Engineer: The target is a transcriptional regulator from Pseudomonadota, possibly just one domain of it: MSDRTRTRILNALKAGGPQTAAELAASLSVTPVAVRQHLDGLLQEELVDFEDMKGAVGRPRRVWALSAAGHARFPDNHSALILSLLSGLRELYGAQGVEDLIAFREKEMQVAYEKELAGASALSDRLSCLADLRNREGYMAEVERDADGSWLFIENHCSICAAASVCQGLCRSELSLFASVLGPQAEIERCEHLLSGGRRCVYRIRERAAV

The starting design is a 68-residue minibinder: SDDDERRMIRRNRRMFRFVRREMREHGVSDRRFDRYRRIFVRKYGGSGMNLKEVLIAFIIFLIQKLIR

A model of the two together, with the target as the first chain:
């Protein structure tokens, strides 16, 4: 019962933006006292914050809003949509249908990435171009030179994380894609994995002897 | 061609209806769906893909357009 009201308050703040407790109470058909009790609890959880604003009469109006943490509790609706579509594909065509999707995606990305990397021949230049591509797609990619002379390709965010959590072939496909576009002069391995409890995804790249 | 595009829409009507419903339920308007479908069928209308391949290609297309 009370958990349902907490959820309704969070949804109302997400949808309607900053509001007073009285506005929330009216829209949810609950008492202002109950709303304020829930808001105090949510404040303690750091899911909401407030700003006291002067009204026309001088008595402050407390306006509540989702905090950054509160906003982060709401899943990206686009990720949920993609998961729903992947579930439909699996029900219609089984695990093979999902594998076929992964292969199709990998091939299309390979073609697009190879076109973008066509002007870069040195491994370091190709890694920089790849980082730029991945950054445009939201992966927060970085390239570092490690002390042993190898390269680290780092992705601090995974734009497809929700889909990859139910379709692990996407993670395998990401590694295969990178190996393909970096070319035969590069050996690549994943050494840190976000979905395996790591803070980020990290790939180690070593240049092979001349081939 | 326009004929290839119309044929793809007709042959895949159930799939497009399902995806439209799922997109609507996740806050993507019918107008945005129609725009995405139009772009998609222009790209793939002459490809000769079967029903499975069209669904796969459309899901991948939507991943590229919606997740950033």
């Amino acid at each position: 019962m009370s958990d349902r009201t907490r959820t309704r308050i969070l949804n109302a703040l997400k949808a309607g933006g900053p509001q007073t407790a009285a506005e929330l109470a009216a829209s949810l058909s609950v008492t202002p006292v109950a709303v304020r009790q829930h808001l105090d609890g949510l404040l303690q959880e750091e899911l909401v914050d407030f700003e006291d604003m002067k009204g026309a009469v001088g008595r402050p109006r407390r306006v509540w809003a989702l905090s950054a943490a509160g906003h982060a509790r709401f899943p990206d609706n686009h990720s949920a949509l993609i998961l729903s579509l992947l579930s439909g594909l699996r029900e219609l065509y089984g695990a093979q249908g999902v594998e076929d999707l992964i292969a199709f995606r990998e091939k299309e990305m390979q073609v697009a990435y190879e076109k973008e990397l066509a002007g870069a021949s040195a491994l370091s230049d190709r890694l920089s171009c790849l980082a730029d591509l991945r950054n445009r797609e939201g992966y927060m990619a970085e390239v570092e030179r490690d002390a042993d002379g190898s390269w680290l390709f780092i992705e601090n965010h995974c734009s497809i994380c929700a889909a990859a959590s139910v379709c692990q072939g996407l993670c395998r496909s990401e590694l295969s894609l990178f190996a393909s576009v970096l070319g035969p002069q590069a050996e690549i391995e994943r050494c840190e994995h976000l979905l395996s409890g790591g803070r980020r995804c990290v790939y180690r790249i070593r240049e092979r002897a001349a081939v | 061609s326009d004929d290839d595009e119309r044929r793809m829409i007709r042959r895949n009507r159930r799939m497009f209806r399902f995806v439209r419903r799922e997109m609507r339920e996740h806050g993507v308007s019918d107008r945005r769906f129609d725009r995405y479908r139009r772009i998609f069928v222009r790209k793939y209308g002459g490809s000769g893909m079967n029903l499975k391949e069209v669904l796969i290609a459309f899901i991948i297309f939507l991943i590229q357009k919606l997740i950033r």

Where do they meet?

Analyst: Mostly along target helices. Binder helix 1 lies against target A80, L81 and L85, while helix 3 covers a hydrophobic surface that includes target I82, L89, L101 and F104. Around that core, binder E22 and Y44 hydrogen-bond to target S84 and E108, respectively. All the structures and effects here are predictions from a model, with no experimental test behind them.

Engineer: With that design as the baseline, what do M23L and I56L do together?

Analyst: Predicted binding is far weaker. In the baseline, M23 on helix 1 rests against target L81, and I56 on helix 3 sits among target L89, D100, L101 and F104. Leucine is also hydrophobic, but it is less flexible than methionine and branches at a different carbon from isoleucine, so shape may be the problem. The mutant cannot be placed reliably on the target, and neither replacement can be blamed alone.

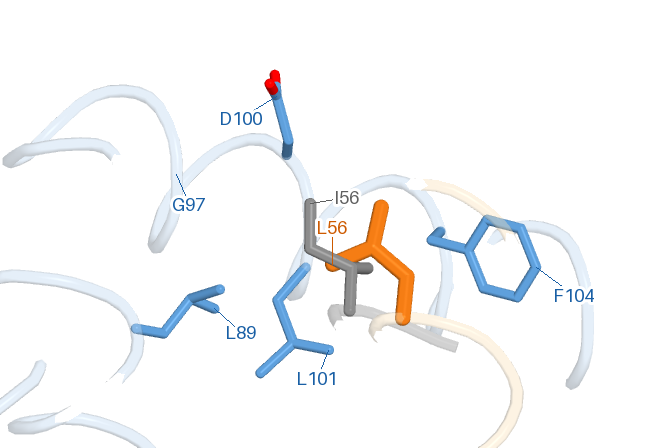
Binder I56L, with the old side chain in gray, the new one in orange, and target L89, G97, D100, L101 and F104 in blue. The close-ups each come from a single predicted structure, whose polar contacts are dashed; a bond that most other predictions lack is treated as absent in the text.

Engineer: What about H26N with L51W?

Analyst: That mutant ranks far lower. Binder H26 on helix 1 normally covers target A80 and L81, while L51 on helix 3 only grazes target Y93. Asparagine offers less surface than the histidine ring, and tryptophan could crowd the edge of the interface. Without a dependable model of this complex, both explanations are guesses.

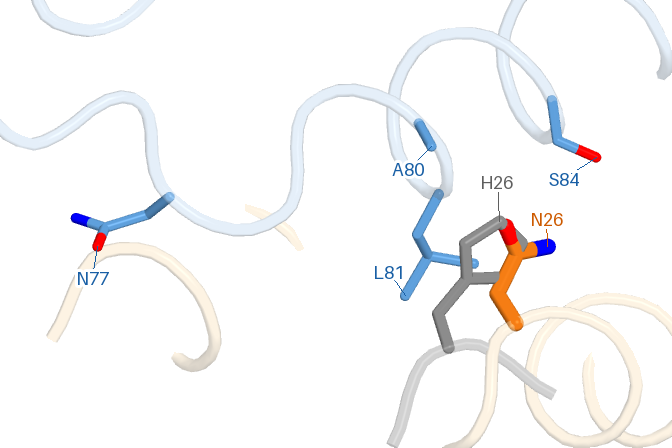
Binder H26N beside target N77, A80, L81 and S84.

Engineer: And F18W alone?

Analyst: The modelled interaction gets stronger, and this mutant becomes the baseline. On helix 1, phenylalanine hardly reaches target L85, whereas tryptophan lies against both L85 and G88. Glycine has no side chain, so it probably leaves a shallow hollow on the target helix that the larger ring can cover.

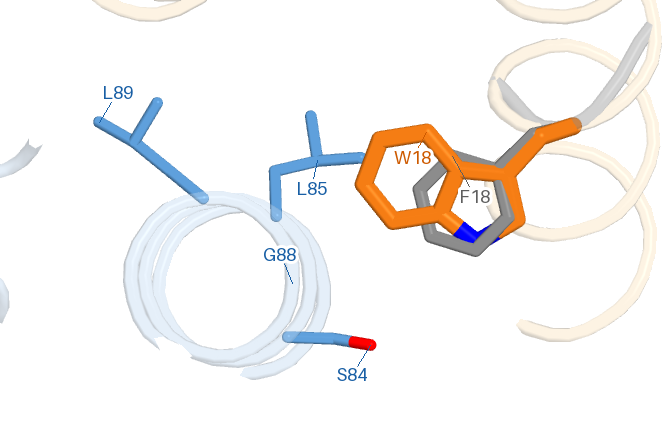
Binder F18W near target S84, L85, G88 and L89, with the old binder superimposed on the new pose.

Engineer: How does R32Q fare?

Analyst: It ranks about level with the baseline, so arginine stays. In this design, neither side chain makes a lasting contact with the target from this spot on helix 2, which fits the lack of effect.

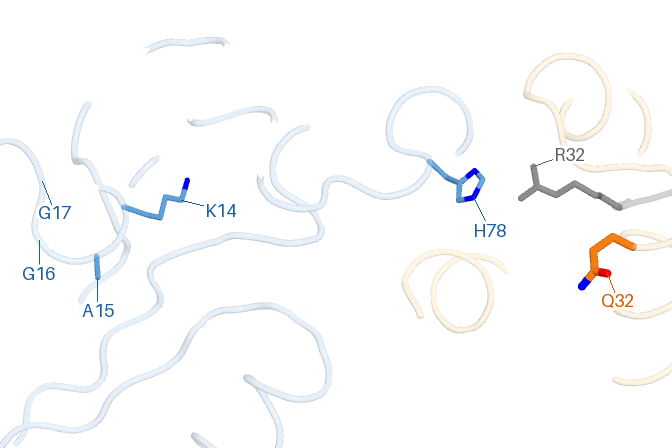
Binder R32Q with target K14, A15, G16, G17 and H78.

Engineer: What happens with H26F?

Analyst: Predicted binding is essentially unchanged, and histidine is kept. Phenylalanine preserves the helix 1 contacts with target A80 and L81 and adds S84, to no evident benefit. Either flat ring seems adequate, suggesting that histidine serves here more for packing than for its polar atoms.

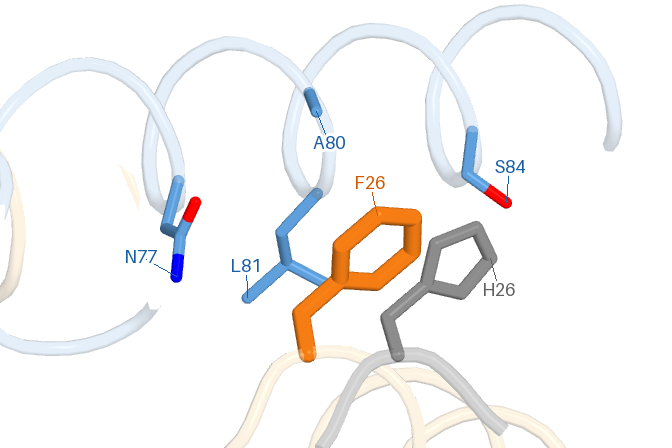
Binder H26F alongside target N77, A80, L81 and S84.

Engineer: Suppose helix 3 takes K52G and A57G.

Analyst: The pair scores far below the baseline. Binder K52 ordinarily leans on target Y93 and forms a salt bridge with D100, while binder A57 touches target F104. Glycine removes both side chains, and its flexible backbone tends to destabilize helices. No trustworthy bound arrangement emerges, so lost contacts and a loosened helix both remain possible, at either position.

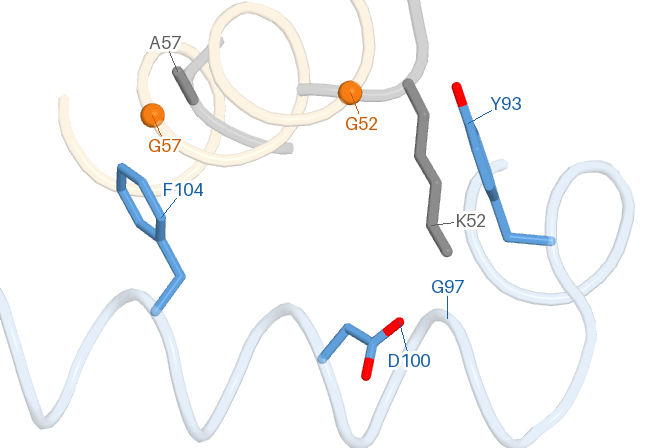
Binder K52G and A57G with target Y93, G97, D100 and F104.

Engineer: What does I56N do?

Analyst: It ranks lower, so isoleucine stays. That side chain spans target L89, D100, L101 and F104 from the middle of helix 3, and asparagine retains only L101. The likely cost is poorer packing, along with a polar amide in mostly oily surroundings that do little to replace its hydrogen bonds to water.

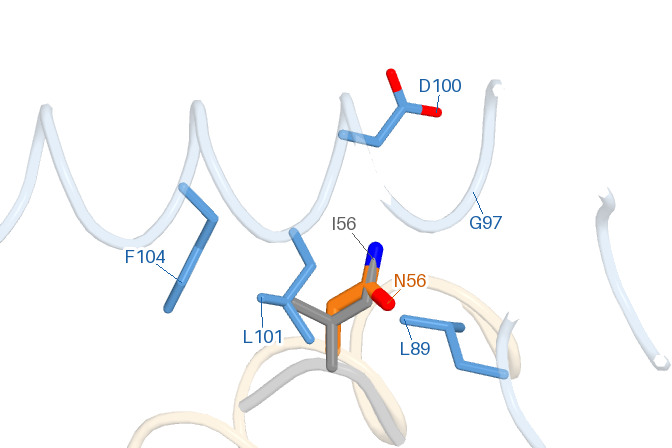
Binder I56N among target L89, G97, D100, L101 and F104.

Engineer: And R68I, at the binder's C-terminus?

Analyst: The ranking hardly moves, and the replacement is not carried forward. Arginine just brushes target D76, while isoleucine settles against target E137. A nonpolar contact with a charged residue may be worth little at the end of a chain.

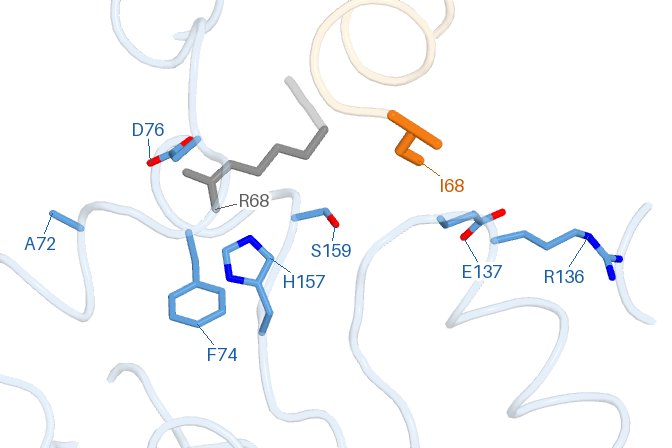
Binder R68I near target A72, F74, D76, R136, E137, H157 and S159.

Engineer: How about L55A combined with K65R?

Analyst: The modelled interaction gets much weaker. Both are on helix 3. Binder L55 packs against target L89 and Y93, but alanine only skims Y93. Nearby, binder I56 loses target L89, and binder I59 loses target L85. Neither lysine nor arginine at 65 holds a contact with the target, so the shortened side chain at 55 is the likelier cause, although no mutant isolates it.

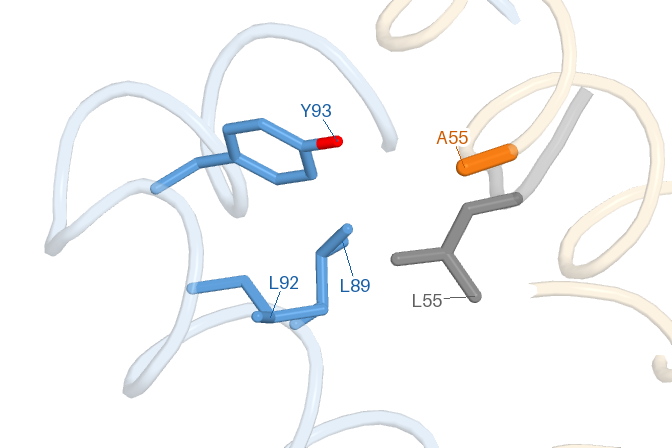
Binder L55A facing target L89, L92 and Y93.

Engineer: What comes of R35F?

Analyst: Predicted binding is stronger, and F35 joins W18 in the baseline. Arginine at this helix 2 position has no settled partner on the target. Phenylalanine reaches target P18 in a loop and E51, M53, V63 and A65 on the strands. This largely nonpolar patch plausibly gives the ring an anchor apart from the helical core. The backbone of binder L66 also gains a hydrogen bond to target H78.

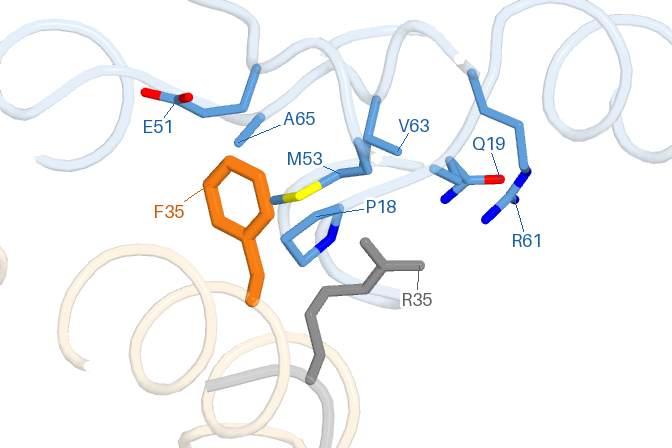
Binder R35F with target P18, Q19, E51, M53, R61, V63 and A65.

Engineer: And I60N together with I67L?

Analyst: This mutant scores above the baseline, so both are carried forward. On helix 3, I60 contacts target L101, F104 and R105. Asparagine gives up L101, keeps the others and hydrogen-bonds to R105, a partner that may offset the cost of its polarity. In the binder's tail, L67 keeps target H78 and I82 but trades S159 for the more hydrophobic I160. Binder Y44 also gains packing against target E108. Either replacement, or both, could account for the gain.

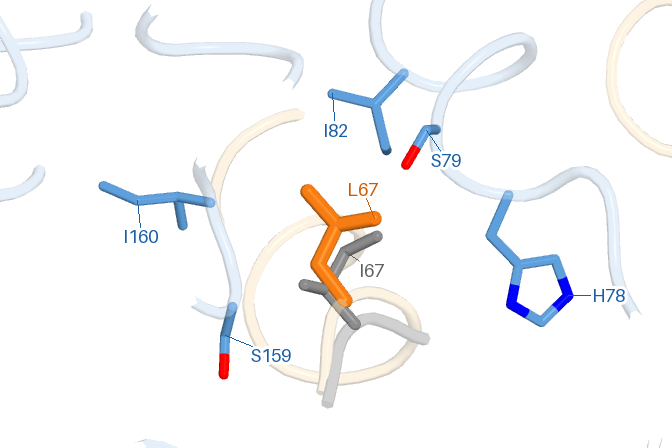
Binder I67L among target H78, S79, I82, S159 and I160.

Engineer: What is the effect of G46N?

Analyst: The modelled interaction stays much the same, and glycine remains. The position is in the loop between binder helices 2 and 3, where neither residue engages the target consistently.

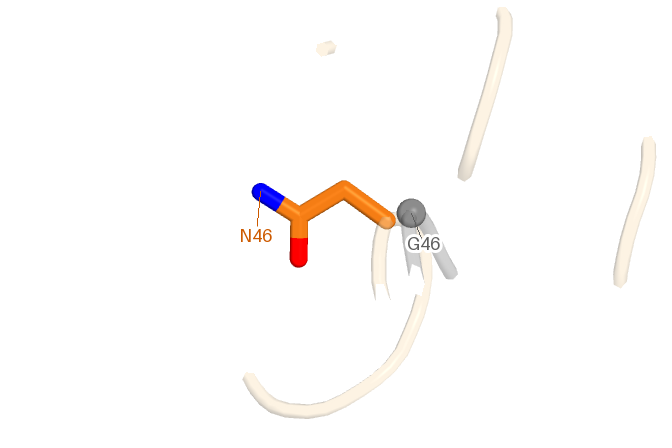
Binder G46N, with no target residue near enough to be drawn.

Engineer: What about R31M?

Analyst: It scores on a par with the baseline and is not adopted. Binder R31 on helix 2 lies against target G17 and P18, and methionine holds neither. Its neighbour R32 loses contact with target H71, but also no longer sits close to the positive charge of target K14. Those changes might cancel, or might simply matter little.

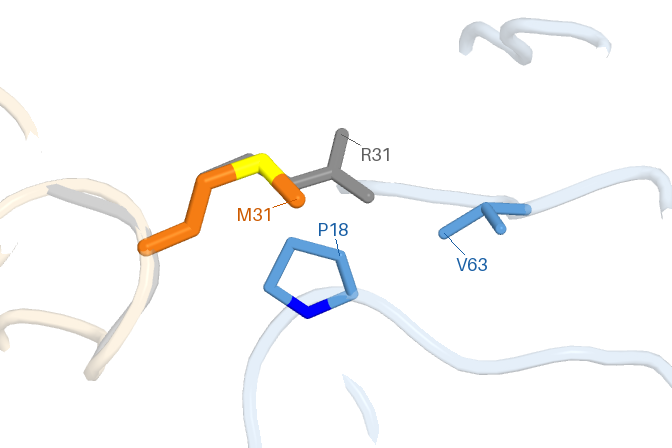
Binder R31M with target P18 and V63, the old binder overlaid on the new pose.

Engineer: How does R32Y compare?

Analyst: It ranks higher and becomes the baseline. By this stage binder R32 does reach the target, touching P18 and hydrogen-bonding to H71, but it sits near the similarly charged K14. Tyrosine packs against target G17, P18, A65 and H71 and hydrogen-bonds to the backbone of target L13 and L66. Other hydrogen bonds appear too: binder Y36 to target H71, and binder R31 and R42 to the backbones of target G16 and D52, though R31 stops packing against P18. Since neutral glutamine makes no difference on an earlier baseline, the ring and hydroxyl probably contribute something beyond removing the charge.

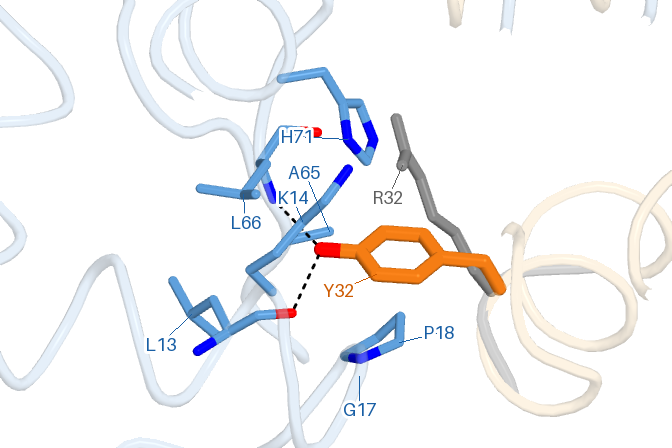
Binder R32Y with target L13, K14, G17, P18, A65, L66 and H71.

Engineer: And W18F, restoring the starting residue?

Analyst: Predicted binding is about the same, so tryptophan stays. Phenylalanine loses target G88 and only grazes L85. Also gone are the hydrogen bond from binder R42 to target D52, the salt bridge from binder K43 to target E108, and the packing of binder L55 against target Y93. The contacts do not explain the level result. Perhaps the larger ring matters less once helix 2 is anchored.

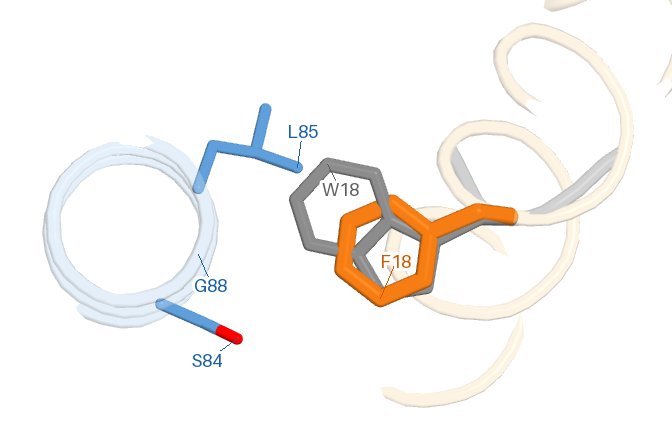
Binder W18F beside target S84, L85 and G88.

Engineer: Which design comes out best overall?

Analyst: The one carrying F18W, R32Y, R35F, I60N and I67L, which ranks far above the start and has a confidently predicted interface: SDDDERRMIRRNRRMFRWVRREMREHGVSDRYFDFYRRIFVRKYGGSGMNLKEVLIAFINFLIQKLLR

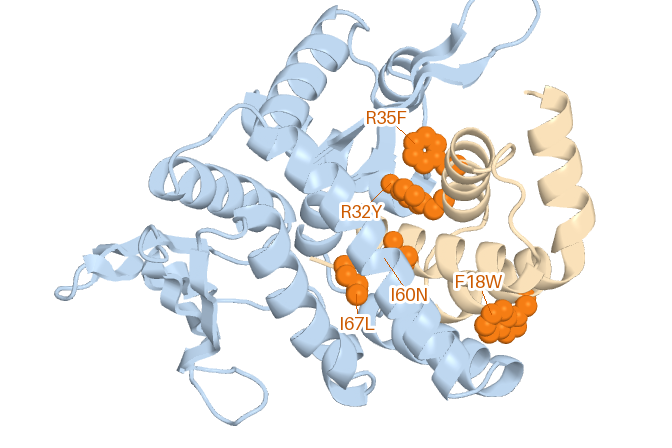
The whole final complex, with the target in pale blue, the binder in pale orange and the side chains that differ from the start as orange spheres.

Engineer: So what does this target want from a binder?

Analyst: The predictions favor a hydrophobic face on helix 3, with binder L55, I56 and I59 covering the area around target L89 and L101, and binder I63 and L67 against target I82. Polar side chains fit where they have partners: binder K52 with target D100, binder Y44 with target E108, and binder N60 with target R105, although N60 and L67 are supported only as a pair.

On helix 2, they favor aromatic residues: phenylalanine at 35 for the patch around target P18, M53 and V63, and tyrosine at 32, which can both pack and bond to the target backbone. On helix 1, M23 covers target L81, position 26 accepts histidine or phenylalanine, and the advantage of tryptophan at 18 depends on the rest of the design. The replacements at binder 31, 46 and 68 make little difference.

They argue against a small polar residue at 56 and, on the evidence of paired replacements only, against trimming L55, putting glycines into helix 3, or combining H26N with L51W. Even conservative changes in the core deserve caution, since leucines at both 23 and 56 make predicted binding far weaker.